# An antibody Fv against a putative transcriptional regulator from Sporocytophaga

One glutamate of the target, a putative transcriptional regulator from Sporocytophaga, sits where the two antibody chains meet and pairs with an arginine from each. The structures and binding outcomes described here all come from a prediction model, not from experiment.

Target: MAIKPDERIKQIEKMAKALGDKNRLVILQTIAEKGCVNCTEFTEVINLAQPSVSHHIKILVDSGLINSDKEGRFVKLCINRENIEEFNAFLNDINKF

Starting Fv: VH: EVQLVESGGGVVQPGRSLRLSCAASEFTSDTLLLHWVRQAPGKGLEWVALIVVIKDETYYADSVKGRFTISRDNSKNTLYLQMNSLRAEDTAVYYCARRRIVAADDNSNNEVWGQGTTVTVSS VL: EIVMTQSPAFMSATPGDKVNISCKASQDIDIILNWYQQKPGEAAIFIIQEAEIRLPGISPRFSGSGYGTDFTLTINNIESEDAAYYFCLQRIQLPLTFGGGTKVEIK

The predicted pose of the binder on its target:
């Protein structure tokens, strides 16, 4: 399904903003290395000191870099590989000029 | 297999300082927490301090806040506990522990403890 | 601070017995409770994760149950090698807090 040019740019902008934080880059790499993790892996740290780990996870999910899925009683956090591929495609288009 | 080895324990007088070390074979990128737990003779376990690795932030039990400092040196794969103004109630075996993040479908053990180092604070 | 109350503090069992150890939290911790085994002079061994998930290498004689505030560790067909100190840990928030422990002896 084709995405309108302004919708593509908005999607890219959200992902770029989410990537613009050292803590979020570390969290993203950690989840990516595993593919998916249960949200319970973060329970003892999720609401500590601002900005919290929970806040960072929310930003990553809202950007589309990570999916949040309920599976039984657990919430799974998984890398959204399709959206990452779209971000890569955007950068590749720029690099072709 | 990750191994944690504590050292630096000993016998000291009240008011003195000790620095504990916990050497790891490696810090892995999936490490979430590094922490110290202690067990007084014939007593239960008490959490002492931890580092949240992702944010490099430290947290302390009220019983040690202001006297103990947890820190690490990534280049040496070593966790430290600086213990100042030691009291008799700080007498314990001190364990270091590491908790890592595991994949959602992975039931492997995510937590490892060292064998402990003994601190005795007495006149 | 979440207070973890463990009972009994001490028990003596005979090989083949079924043993239950209780751990109660002062507030709702969902299922975020771990169980550990500690033999004399040794570091603790992690045996049950998140109330009921038995870790690899742990005998199926061990099982865990509970949620919210009431949790139980069960040792079926207890053996002499199970003589140890058992304790729970809530992991939902800082400070991390342990139960007072249960010393299990085998006759």
């Amino acid at each position: 399904m084709a995405i309108k040019p302004d919708e593509r740019i908005k999607q890219i902008e959200k992902m770029a903003k989410a990537l613009g934080d050292k803590n979020r880059l570390v969290i993203l790499q950690t989840i990516a290395e595993k593919g998916c993790v249960n949200c319970t892996e973060f329970t003892e740290v999720i609401n500590l000191a601002q900005p919290s780990v929970s806040h960072h996870i929310k930003i990553l999910v809202d950007s589309g870099l990570i999916n949040s899925d309920k599976e039984g009683r657990f919430v799974k956090l998984c890398i959204n590989r399709e959206n990452i591929e779209e971000f890569n495609a955007f950068l590749n288009d720029i690099n072709k000029f | 297999e990750v191994q944690l080895v504590e050292s630096g324990g000993g016998v000291v007088q009240p008011g003195r300082s000790l620095r504990l070390s916990c050497a790891a074979s490696e810090f892995t990128s999936d490490t979430l927490l590094l922490h110290w737990v202690r067990q007084a003779p014939g007593k239960g376990l008490e959490w002492v301090a931890l580092i949240v690795v992702i944010k490099d932030e430290t947290y302390y039990a009220d019983s040690v806040k202001g006297r103990f400092t947890i820190s690490r040196d990534n280049s040496k794969n070593t966790l430290y506990l600086q213990m100042n103004s030691l009291r008799a109630e700080d007498t314990a075996v001190y364990y270091c522990a590491r908790r890592r993040i595991v994949a959602a479908d992975d039931n492997s053990n995510n937590e490892v403890w060292g064998q402990g180092t003994t601190v005795t604070v007495s006149s | 601070e979440i207070v973890m109350t463990q009972s009994p503090a001490f028990m003596s069992a005979t090989p083949g017995d079924k043993v239950n150890i209780s751990c109660k939290a002062s507030q709702d911790i969902d299922i975020i409770l771990n169980w550990y085994q500690q033999k004399p002079g040794e570091a603790a061994i992690f045996i049950i994760q998140e109330a009921e998930i038995r870790l690899p290498g742990i005998s199926p004689r061990f099982s865990g149950s509970g949620y919210g505030t009431d949790f139980t560790l069960t040792i079926n067909n207890i053996e002499s090698e199970d003589a140890a100190y058992y304790f729970c840990l809530q992991r939902i928030q800082l400070p991390l807090t342990f139960g007072g422990g249960t010393k299990v002896e085998i006759k």

Numbering is sequential along each chain. The glutamate is target E44, which shares a helix with T40, E41, T43 and V45. A second target helix supplies K22, N23, V26, T30, E33 and K34. Each variant is compared with its parent, the best design up to that point.

## The CDR3 loops and the acidic helix

Replacing L with D at VL position 94 decreases predicted affinity. The leucine rests against target L48, which the aspartate only grazes, and VL I31 also loses contact with target R73 and F74. A charged group is probably a poor partner for the nonpolar L48.

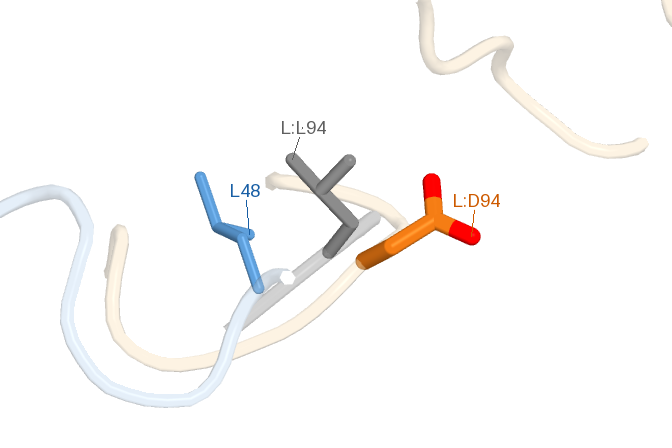
L to D at VL position 94 beside target L48, with the old side chain gray, the new one orange and the target blue. In every panel, a dashed line is a polar contact in that particular model; some don't hold up in repeat predictions, and the text doesn't count them.

With R to K at VL position 91, predicted affinity is essentially unchanged. The arginine hydrogen-bonds to target T40 and T43 and forms a salt bridge with E44. Lysine loses the hydrogen bonds but keeps the bridge, suggesting that the charge matters most.

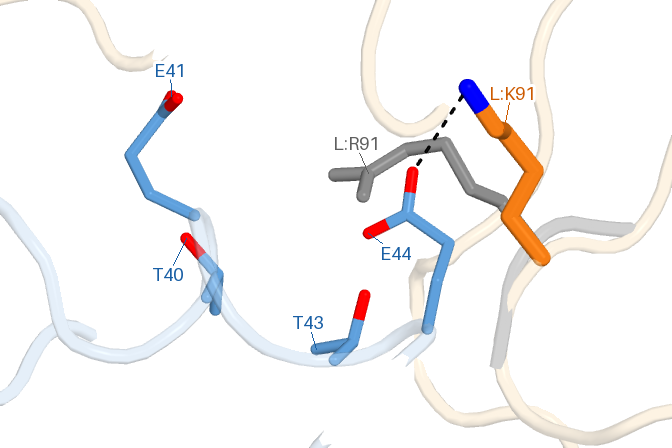
R to K at VL position 91, with target T40, E41, T43 and E44.

The next variant combines R to S at VL position 91 with L to I at VL position 94, and the predicted effect is strongly negative. No reliable binding arrangement emerges. Serine cannot form the salt bridge to target E44, a plausible cause, although the two replacements cannot be separated.

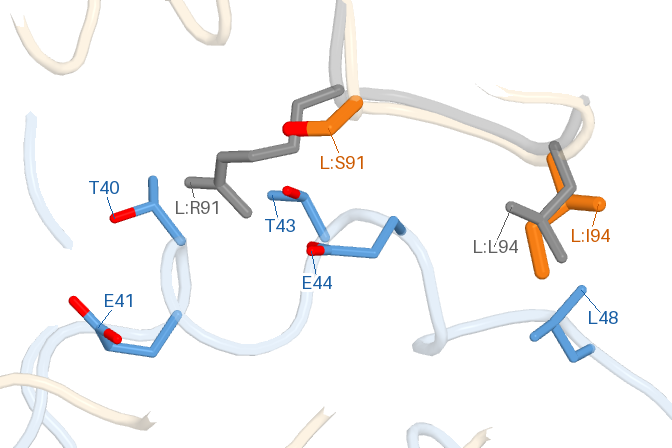
R to S at VL position 91 and L to I at 94, overlaid on the parent's pose near target E44 and L48.

A to P at VH position 103 has a neutral predicted effect. Alanine lightly brushes target K34, C36 and V37, whereas proline settles against K34, and VH D105 gains a salt bridge to target K76. These additions bring no clear benefit, so alanine stays.

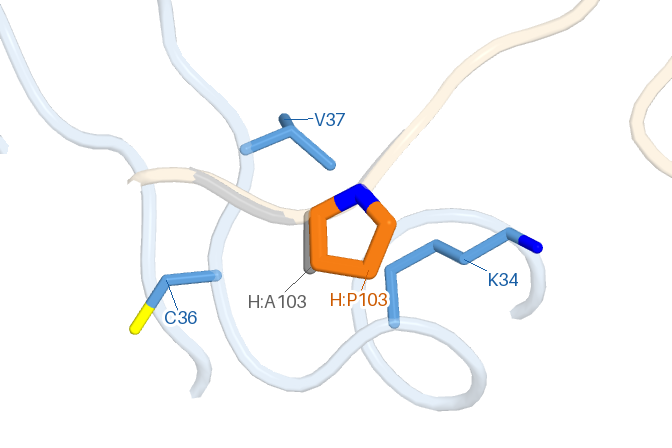
A to P at VH position 103, with target K34, C36 and V37.

R to Y at VL position 91 is predicted to diminish binding sharply, and the complex cannot be modelled with confidence. Tyrosine can donate a hydrogen bond but carries no positive charge. Alongside the lysine and serine variants, this points to a need for a long cationic side chain facing target E44.

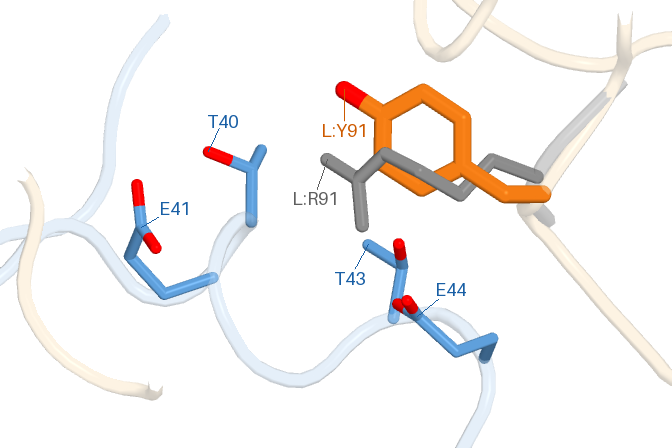
R to Y at VL position 91, overlaid on the parent's pose near target T40, T43 and E44.

Predicted affinity holds steady after L to V at VL position 96. The leucine's marginal contact with target E44 disappears, as does a hydrogen bond from VL R91 to target T43. Neither seems essential.

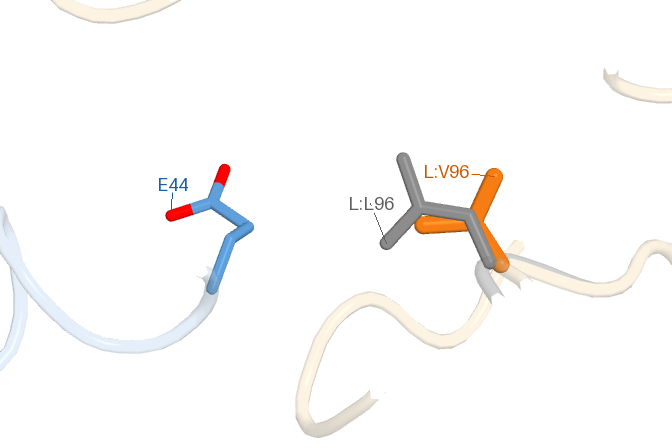
L to V at VL position 96, with target E44.

For A to I at VH position 104, the predicted effect is negative. Both residues make a backbone hydrogen bond with target C36 and lie against C36, V37 and K76, and isoleucine also reaches N38. The contacts do not explain the decline.

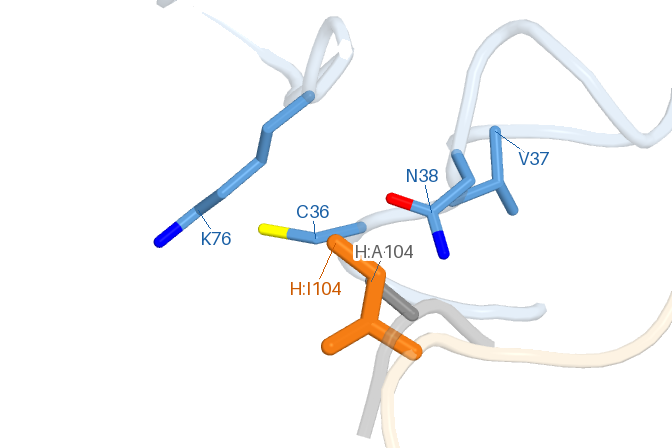
A to I at VH position 104, with target C36, V37, N38 and K76.

Predicted affinity decreases greatly with I to E at VH position 101. Isoleucine nestles among target T30, V37, E41 and F42, while the variant finds no dependable pose. Glutamate would bring a charge into a largely nonpolar patch, next to the like charge of E41.

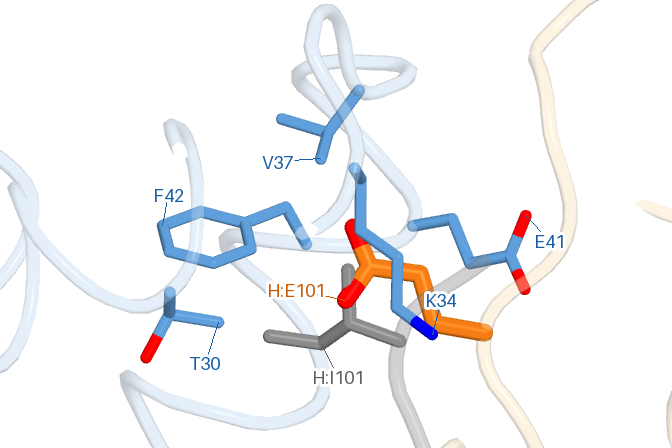
I to E at VH position 101, with target T30, V37, E41 and F42.

## The VH loops and the target's two helices

E to R at VH position 57 is predicted to diminish binding. Glutamate only skims target A49, and arginine makes no lasting contact. The cost may be indirect, since VH I54 loses target I27 and VL R91 loses a hydrogen bond to target T43.

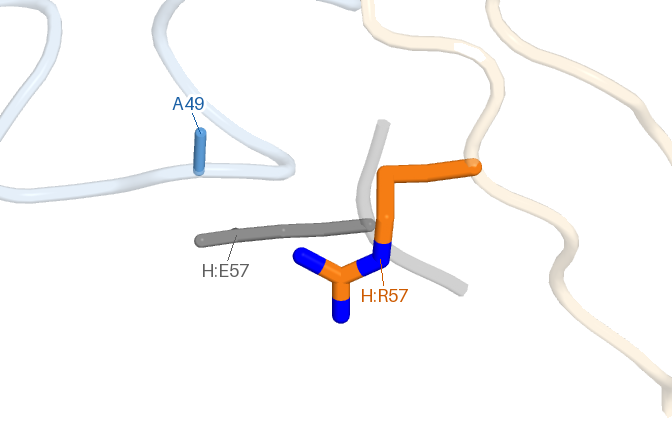
E to R at VH position 57, with target A49.

D to K at VH position 30 increases predicted affinity. The aspartate's salt bridge with target K34 is lost, and the lysine has no stable partner. However, the binder shifts, so that VH T31 hydrogen-bonds to K34 and VH K55 to target N23. The gain seems to come from this repositioning, and the variant becomes the parent.

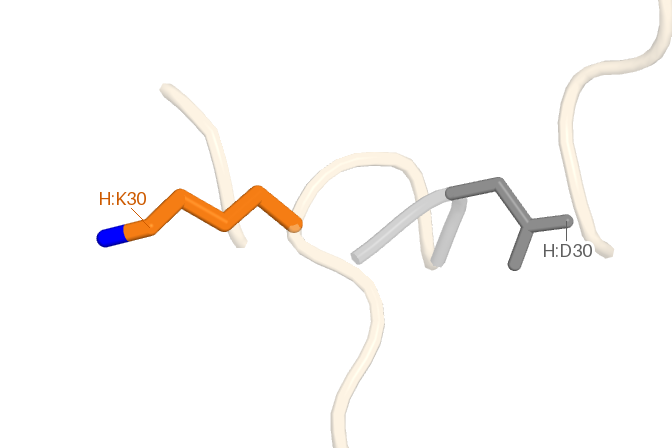
D to K at VH position 30, with no target residue close enough to be drawn.

Pairing K to L at VH position 55 with A to S at VH position 103 decreases predicted affinity steeply. In the parent, K55 hydrogen-bonds to target N23 and the V45 backbone, which leucine's side chain cannot do. Serine, like alanine, lies against target K34. The binder moves, breaking the contacts of VH T31 with K34 and of VH E57 with target K22. Either replacement could contribute.

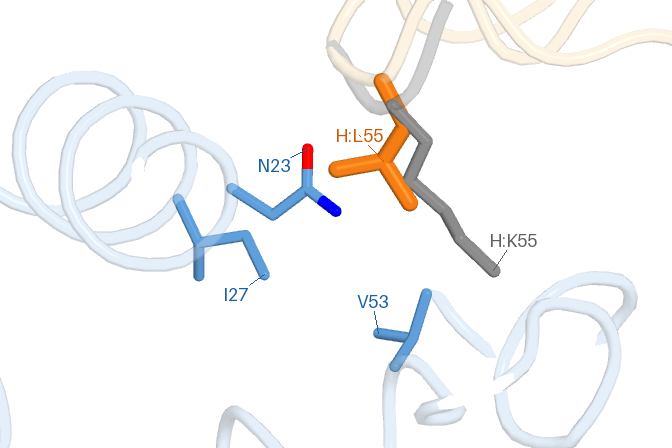
K to L at VH position 55, with target N23, I27 and V53.

L to R at VH position 33 has a strongly negative predicted effect. Leucine sits against target E44, and with arginine no convincing complex forms. Although a cation might seem to suit E44, VH R99 and VL R91 already engage it, so a third arginine may crowd and repel them.

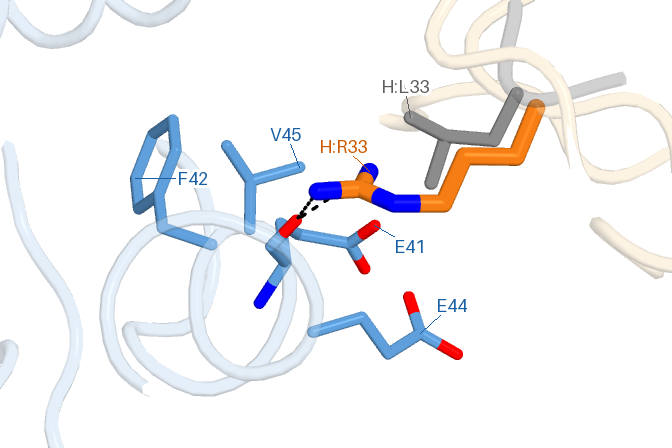
L to R at VH position 33, with target E41, F42, E44 and V45.

A large decrease in predicted affinity follows A to Y at VH position 103. Alanine now packs against target K34, but the tyrosine variant cannot be placed reliably. Given that proline is tolerated, the likely problem is the bulk of the aromatic ring.

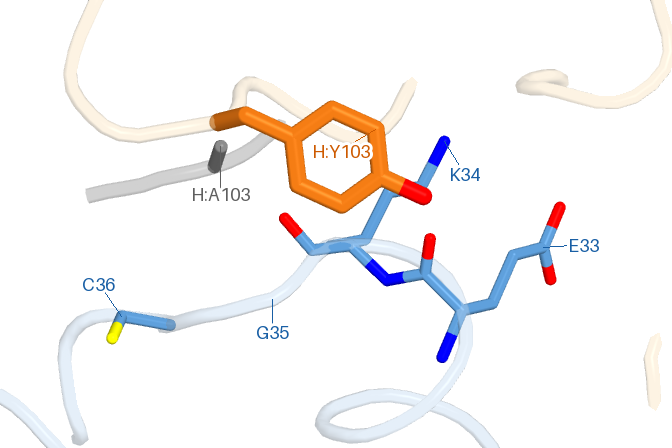
A to Y at VH position 103, overlaid on the parent's pose near target E33, K34 and C36.

V to E at VH position 52 is predicted to diminish binding greatly. Valine makes a nonpolar contact with target V45, whereas glutamate holds no contact, and VH T31 lets go of target K34. A carboxylate probably suits neither V45 nor the neighbouring acid, E44.

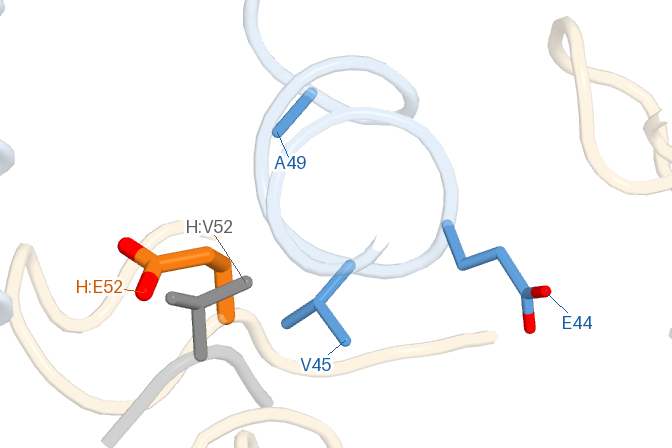
V to E at VH position 52, with target E44, V45 and A49.

## The rim of the interface

Together, I to F at VL position 31 and L to M at VL position 94 leave predicted affinity about the same. Phenylalanine keeps isoleucine's contacts with target R73 and F74 and adds T40. Methionine reaches target N47, while L94 has no regular partner in this parent. Neither replacement is kept from this variant.

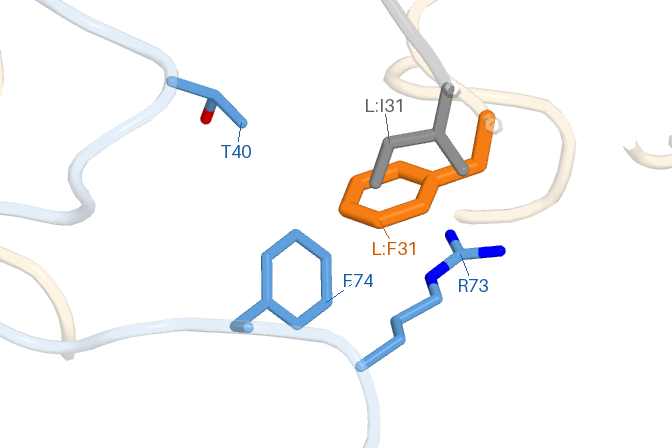
I to F at VL position 31, with target T40, R73 and F74.

With K to Y at VH position 55, the predicted effect is strongly negative. Tyrosine trades lysine's hydrogen bonds to target N23 and V45 for new ones to P51, V53 and H56. As in the leucine variant, the binder shifts, VH T31 loses target K34 and VH E57 loses target K22. Lysine therefore appears to hold an arrangement worth more than the new bonds.

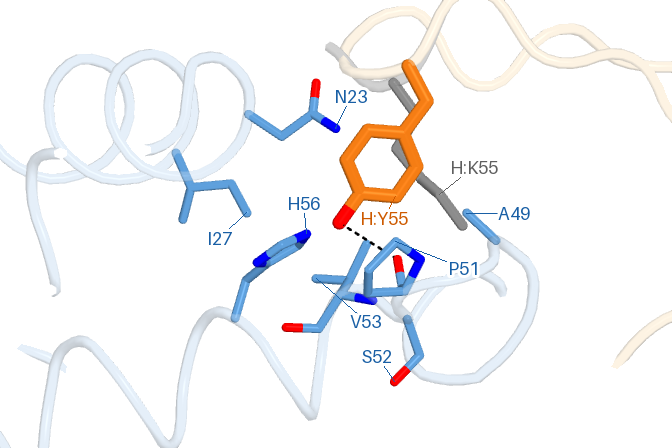
K to Y at VH position 55, with target N23, P51, V53 and H56.

K to S at VH position 30, combined with I to F at VL position 31, is predicted to boost binding. Serine hydrogen-bonds to target E33, where lysine had no partner, and phenylalanine again adds target T40 to R73 and F74. The earlier neutral variant containing F31 hints that serine matters, but neither replacement is tested alone. Both pass into the new parent.

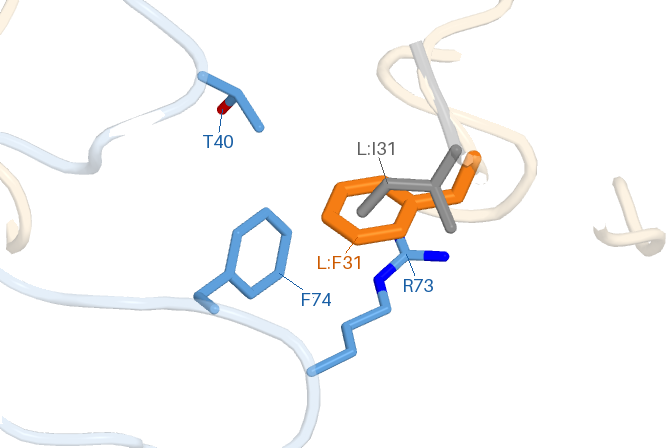
I to F at VL position 31, with target T40, R73 and F74.

Predicted affinity decreases with A to S at VH position 103, now made alone. Serine exchanges alanine's packing against target K34 for hydrogen bonds to the backbone of K34 and C36. These may not repay the cost of stripping water from a hydroxyl group, so alanine remains.

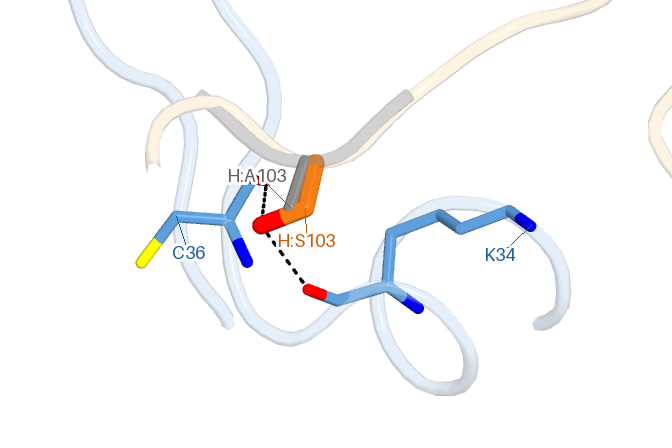
A to S at VH position 103, with target K34 and C36.

## The interface as a whole

The best design differs from the start by D to S at VH position 30, reached by way of lysine, and I to F at VL position 31. Its predicted affinity is much higher than that of the starting Fv, and its interface is modelled with moderate confidence.

Best design: VH: EVQLVESGGGVVQPGRSLRLSCAASEFTSSTLLLHWVRQAPGKGLEWVALIVVIKDETYYADSVKGRFTISRDNSKNTLYLQMNSLRAEDTAVYYCARRRIVAADDNSNNEVWGQGTTVTVSS VL: EIVMTQSPAFMSATPGDKVNISCKASQDIDFILNWYQQKPGEAAIFIIQEAEIRLPGISPRFSGSGYGTDFTLTINNIESEDAAYYFCLQRIQLPLTFGGGTKVEIK

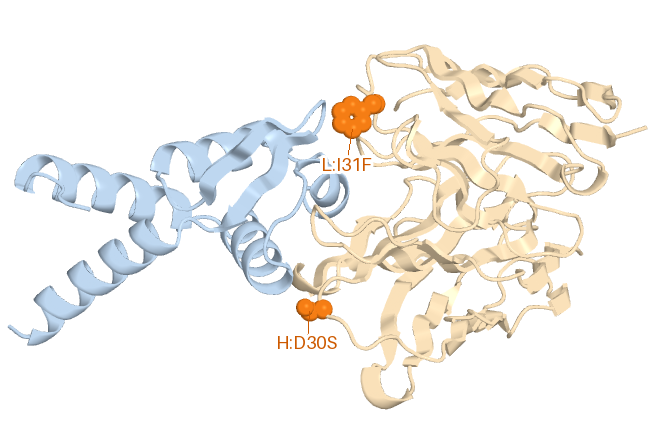
The final complex, with the target pale blue, the binder pale orange and the side chains that differ from the start as orange spheres.

At the centre, the predictions favor arginine or lysine at VL 91 facing target E44, accompanied by VH R99, which is never varied. Around these charges they favor aliphatic side chains: VH L33 against target E44, VH V52 against target V45, and VH I101 against target T30 and E41. Charged replacements at these three positions are all predicted to be very costly.

Farther out, they favor lysine at VH 55 for target N23 and V45, glutamate over arginine at VH 57, and compact nonpolar residues at VH 103 and 104, beside target K34 and C36. The preferred rim combines serine at VH 30, bonded to target E33, with phenylalanine at VL 31, against target R73 and F74. The predictions argue against an uncharged VL 91, aspartate at VL 94, bulk at VH 103 or 104, and any assumption that extra contacts must mean tighter binding.